The target is the N-terminal domain of a bacterial protein annotated as a lambda phage tail tube protein. The site combines a helix with neighboring loops, and the binder is a helical miniprotein of 84 residues.

Target sequence: MSSLGVAGVGTLFRRWSGTEWDVVEEIKSITGPSPTRSTIDLTSLQSTDKYREFGAGFRDSGTVVLELIFRRDTYTTMKDDFEDDDLQNYEIVFPDAESTNLEFEGLVTEIPLTCPPDDAITFSVTIKISGKVEINSGSESNSPG

Starting binder: SEAEEANRLEFLEWLLDESEELVADIEAGDVDDPDQRADFETDLRFLQKAAAAIRQREASFTPEQRALYEESKRLIAKAEALLQ

Here is the predicted structure of the unmutated complex.
Amino acid sequence: MSSLGVAGVGTLFRRWSGTEWDVVEEIKSITGPSPTRSTIDLTSLQSTDKYREFGAGFRDSGTVVLELIFRRDTYTTMKDDFEDDDLQNYEIVFPDAESTNLEFEGLVTEIPLTCPPDDAITFSVTIKISGKVEINSGSESNSPG
Amino acid sequence: SEAEEANRLEFLEWLLDESEELVADIEAGDVDDPDQRADFETDLRFLQKAAAAIRQREASFTPEQRALYEESKRLIAKAEALLQ
């Protein structure tokens, strides 16, 4: 049994086509999500302890960054998402026995091409997550919505 | 390597096809429409950047890859001229 902390080997990234989950091919790495939370400064003029007081702010699920070997079909798909104003549905599927997945909605915000010396032509995809990331098992991720 | 050569070939075929499509879209469109012009200029700048990125691998081009690259550059230059 592999652990979730063992690199990304066997990890899948899938995109909802409108009818089924499609695997995005040729992924070299997946980074994220990297959630954060802001705080709200609640310090009042009546605070007697001379320490700042804070409350919980909004959660931000962060981004996912993909690095991919260039393939025309994959690049075109992600560029279409970049040009689409609507949120798209994505998931990261881990290679554990339960096929644990992270489902989220997002917008593709960057798709730079890179031509490294002595290596394959690649591109990266940055996806800004909108809303929360759902953690499911494989049997629970049939369709978004 | 053979995998790197195939990857480069696929990129150059894509670059050529995109360059052909841009020229066709400009010729069929209305360059005096500000919204269409802005879209064409955005596409042109993108293809110029893609051509610049692959140029760094120019020493490794096969003759087929060289031909695809040179035709892509010609079409990108044509698209630029059509937008003047």

The target's helix presents R72, Y75, K79 and F82, while its loops supply F70, L113 and the stretch from C115 to I121. Every structure and outcome here is a computed prediction, not a laboratory result. Each step mutates the working design, meaning the best binder so far.

Does predicted binding rise after F11Y in the binder's first helix? No, it stays about flat. Tyrosine rests against the target's F70, L113 and I121, just as phenylalanine does. The shared aromatic ring probably does the work, with no evident gain from the hydroxyl. F11 stays.

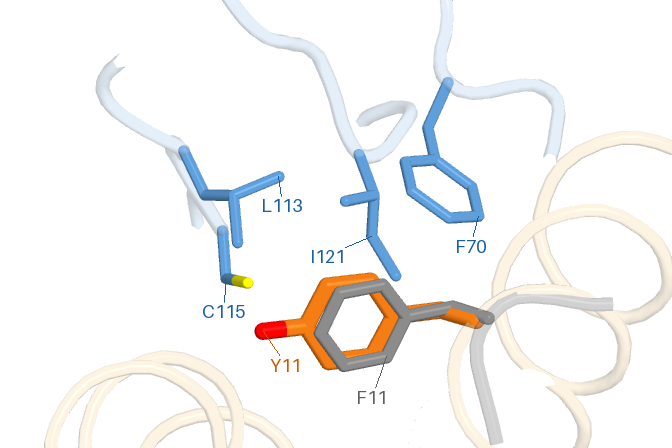
F11Y beside the target's F70, L113, C115 and I121, with the old side chain gray, the new one orange and target residues blue. Only one of the repeated predictions is pictured each time, with dashes for its possible hydrogen bonds; some don't hold up in repeat predictions, and the text doesn't count them.

Is the variant with E4A, E10L and F46M worse at binding than the working design? Yes, it is predicted to be worse, and cannot be placed reliably on the target. The mutations remove a negative charge near the target's D119, a glutamate that hydrogen-bonds to the backbone of its R72, and a ring against its K79. Their effects cannot be separated, and none is kept.

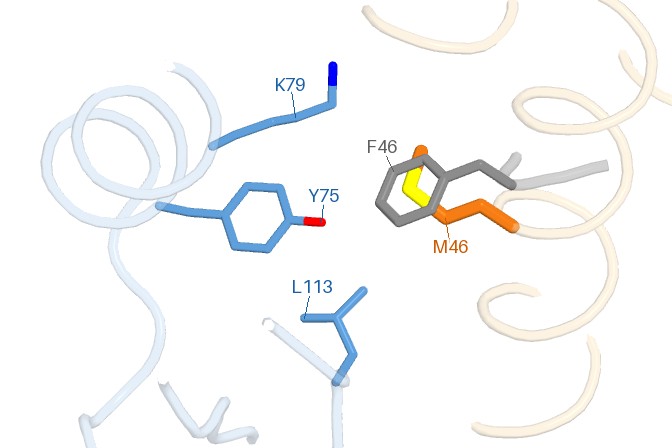
F46M with the target's Y75, K79 and L113.

How would E10W, F11T and W14V together change the interaction? They would weaken it greatly, by prediction, leaving the binding position uncertain. The original W14 lies against the target's F70, R72 and Y75. Shrinking both it and F11 plausibly strips away much of the nonpolar contact, though replacing E10 may also matter. All are discarded.

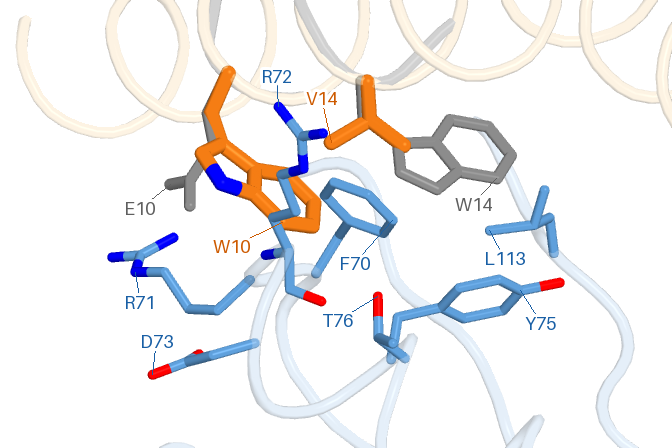
E10W and W14V, overlaid on the earlier pose, near the target's F70, R72 and Y75.

Does binding rise after E10L, D17E and R57K? No, predicted binding falls sharply, with no dependable placement. The binder's D17 forms a salt bridge with the target's R72, and its R57 hydrogen-bonds to the backbone at P116 and D119. Glutamate and lysine preserve charge but alter reach, while leucine cannot make E10's side-chain hydrogen bond. Any of these could contribute, and the starting design stands.

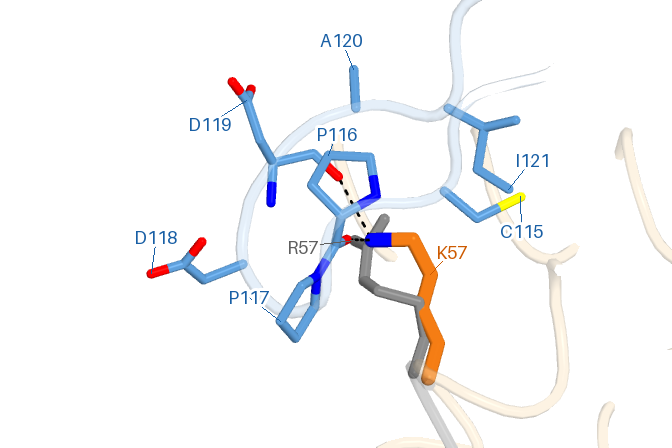
R57K beside the target's loop from C115 to I121.

Is the R57Q variant, altered in the second helix, worse at binding than the working design? No, it is predicted to be far better. Glutamine keeps the hydrogen bonds to the target's backbone at P116 and D119, and also nestles against P116, P117 and I121. A shorter, neutral amide seems to fit this loop more closely than arginine. R57Q joins the working design.

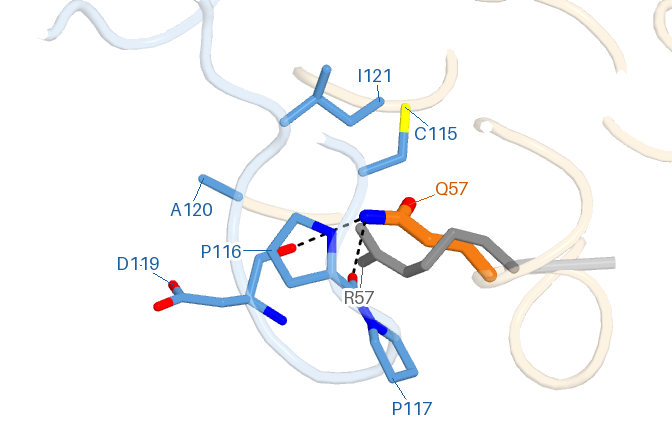
R57Q with the target's P116, P117, D119 and I121.

How would E4A with F11K affect the interaction? The pair is predicted to weaken it severely, and no clear pose emerges. Alanine removes the like charge beside the target's D119, but lysine brings a charge to a position surrounded by the target's F70, L113, C115 and I121. Burying that charge is a plausible cost, although it is not tested alone. Neither mutation is kept.

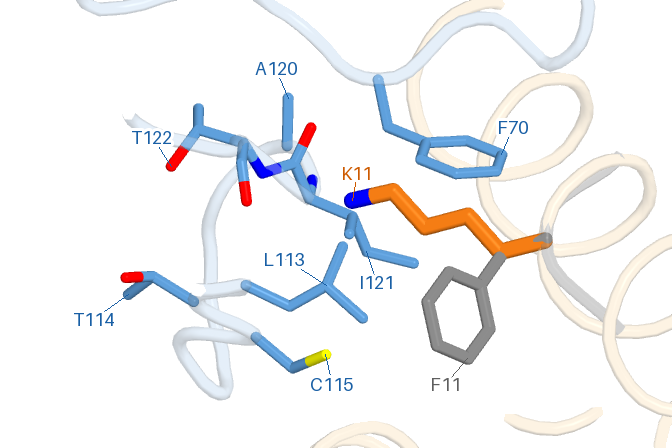
F11K, overlaid on the earlier pose, among the target's F70, L113, C115 and I121.

Does binding improve after A53F in the second helix? No, the prediction is much worse. Alanine touches the target's C115; phenylalanine reaches L113 as well, and so does the binder's F46. These added contacts do not explain the decline, though the large ring may disturb a close fit. A53 stays.

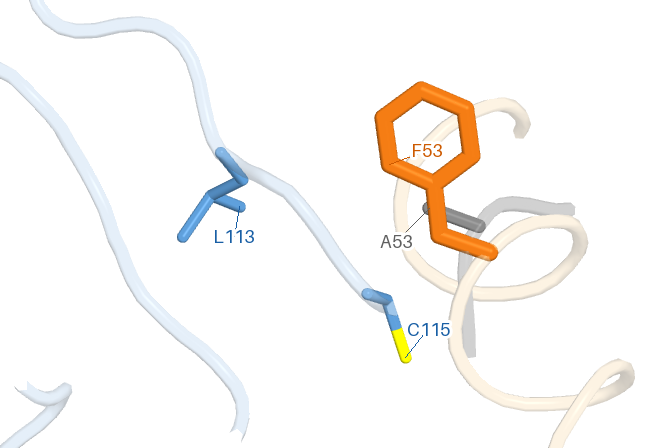
A53F against the target's L113 and C115.

Is the variant carrying F11Q, A50G and Q56L a poorer binder than the working design? Yes, far poorer in the prediction, which cannot settle on a placement. The binder's A50 only grazes the target's L113, and Q56 just brushes C115 and P117. Trading the well-surrounded F11 ring for a polar amide is therefore a likely cause, but glycine could also loosen the second helix. The set is dropped.

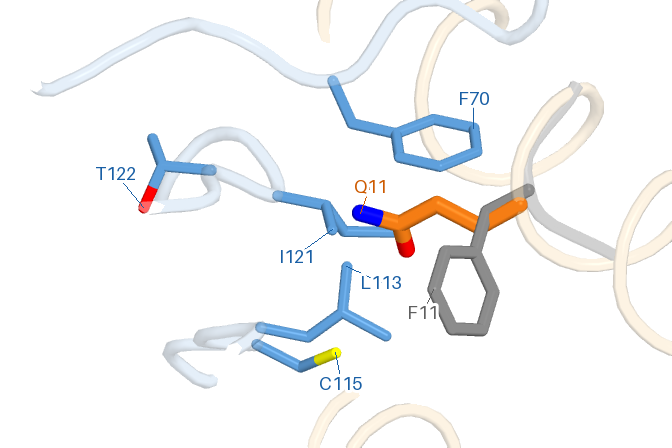
F11Q, overlaid on the earlier pose, near the target's F70, L113 and I121.

What would F11Q with D17Q do to the interaction? It is expected to weaken greatly, again without a trustworthy pose. The pair gives up both the ring in the target's nonpolar patch and the charge that pairs with its R72. Either loss could matter, and both original residues stay.

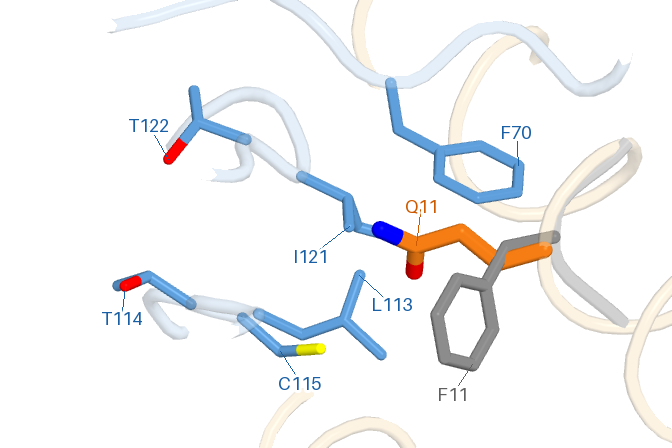
F11Q, overlaid on the earlier pose, with the target's F70, L113, C115 and I121.

Does binding rise with D17V alone? No, it is predicted to fall. Aspartate lies along the target's R72 and forms a salt bridge with it, whereas valine makes no consistent contact with the target. Losing the charge pair is a likely reason, and D17V is set aside.

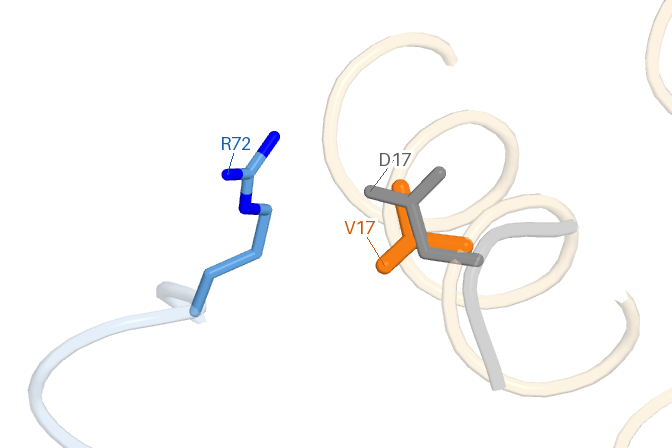
D17V beside the target's R72.

Is the D17Y variant worse at binding than the working design? Yes, it is predicted to be worse. Tyrosine does lean against the target's R72, but forms no salt bridge. Taken with valine, this suggests that the negative charge matters more here than contact alone. D17 stays.

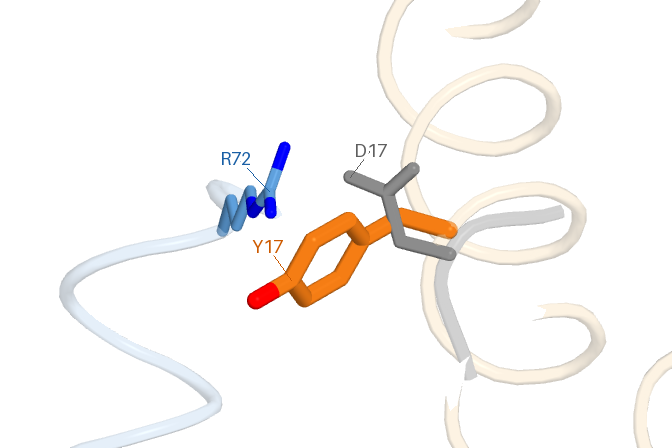
D17Y next to the target's R72.

How would N7Q with F46I change the interaction? The pair would strengthen it, according to the prediction. Glutamine preserves asparagine's hydrogen bonds to the target's backbone at F70 and I121, though contact with A120 lapses. Isoleucine stays against the target's K79 and exchanges Y75 for F82, while the binder's D43 gains a salt bridge to K79. The second helix may sit better as a result, but neither mutation can be credited alone. Both are carried forward.

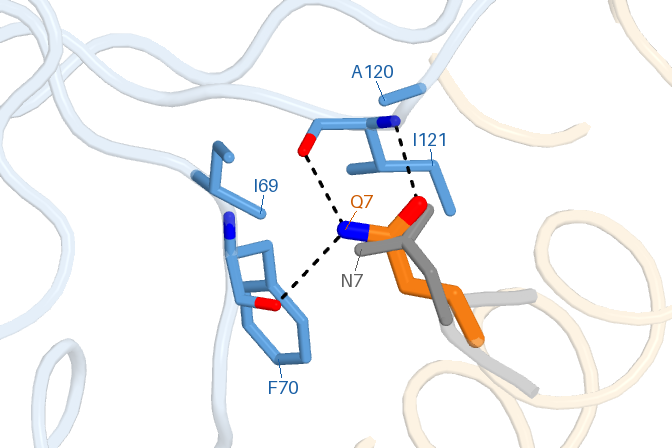
N7Q with the target's I69, F70, A120 and I121.

Does binding rise after E4L, near the start of the first helix? Yes, predicted binding rises. Glutamate holds a negative charge against the target's D119. Leucine removes that repulsion and touches both D119 and A120, and the binder's Q7 regains contact with A120. Charge relief and added nonpolar surface probably both help; the earlier alanine variants carried other mutations and cannot distinguish the two. E4L is kept.

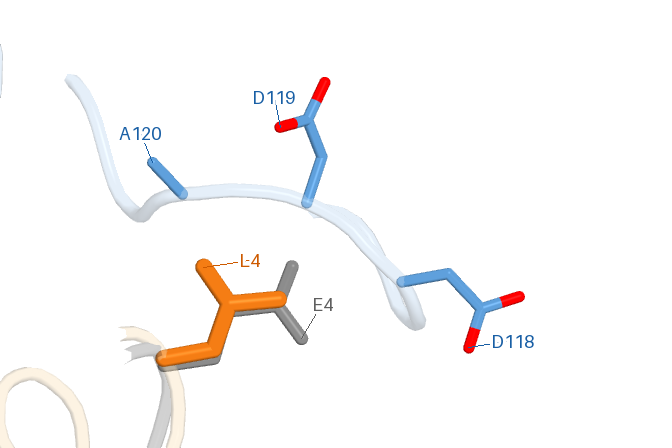
E4L beside the target's D118, D119 and A120.

Is the A50R variant, changed in the second helix, worse at binding than the working design? Yes, it is predicted to be much worse, with no reliable placement. Alanine's slight contact with the target's L113 need not mean there is room to spare. A long, charged arginine probably fits poorly against this nonpolar surface. A50 stays.

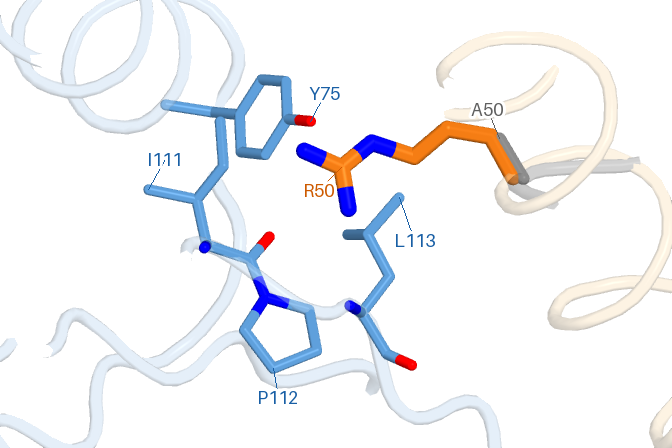
A50R, overlaid on the earlier pose, near the target's Y75, I111, P112 and L113.

How would E18D, F40W and L82M alter the interaction? They are predicted to strengthen it. The binder's E18 has no lasting target contact, but the shorter aspartate forms a salt bridge with the target's K79. Binder positions 40 and 82 lack steady target contacts both before and after. Elsewhere, Q57 picks up the target's I121 again and W14 loses its F70. The new salt bridge is an appealing explanation, but indirect effects of the other mutations remain possible. All are carried forward.

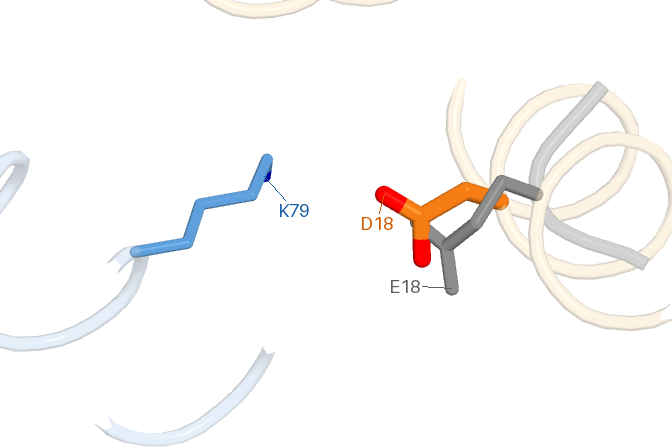
E18D with the target's K79.

Does binding rise after E10Y with F11L? No, it is predicted to fall. Tyrosine loses glutamate's hydrogen bond to the target's R72 backbone and only skims F70 and R72. Leucine keeps the target's F70 and I121 but no longer reaches L113 or C115. The binder's W14 gains contact with K79, while its Q7 loses A120 and its I54 loses I121. The fit appears looser, though the blame cannot be divided, and neither mutation is kept.

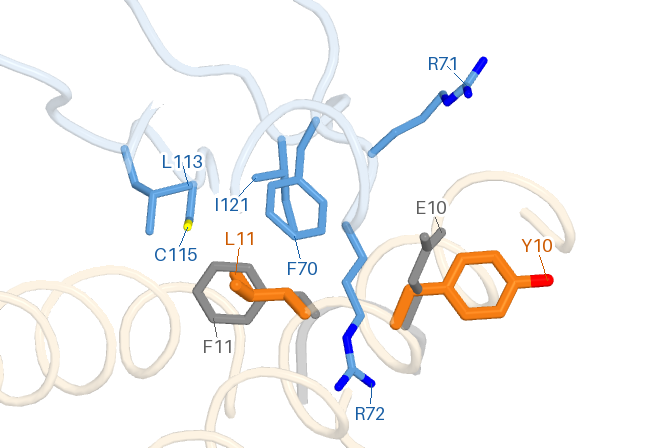
E10Y and F11L with the target's F70, R72, L113, C115 and I121.

The best design overall carries E4L, N7Q, E18D, F40W, F46I, R57Q and L82M. It is predicted to bind far better than the start, and its interface is modelled with confidence.

Final binder: SEALEAQRLEFLEWLLDDSEELVADIEAGDVDDPDQRADWETDLRILQKAAAAIRQQEASFTPEQRALYEESKRLIAKAEAMLQ

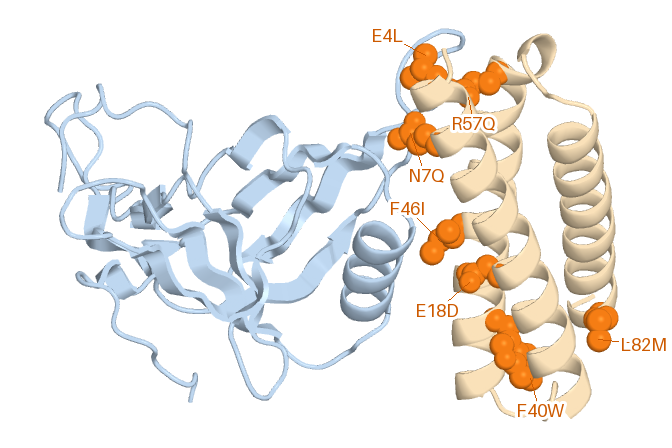
The final complex, with the target pale blue, the binder pale orange and side chains that differ from the start as orange spheres.

The predictions favor an aromatic ring, phenylalanine or tyrosine, at binder position 11, covering the target's nonpolar patch around F70, L113 and I121. The binder's W14 and I46 extend the contact along the target's helix, and I54 meets its C115 and I121. Around this center, the target's backbone takes hydrogen bonds from glutamine at binder positions 7 and 57 and pairs with glutamate at 10. Glutamine at 57 gives the largest predicted gain. Aspartate at 17 suits the target's R72, aspartates at 18 and 43 meet its K79, and leucine at 4 does better than an acid beside its D119.

The predictions argue against phenylalanine at binder position 53, arginine at 50 and loss of the charge at 17. Replacing E10, W14 or the ring at 11 also looks risky, although that evidence comes only from combined mutations.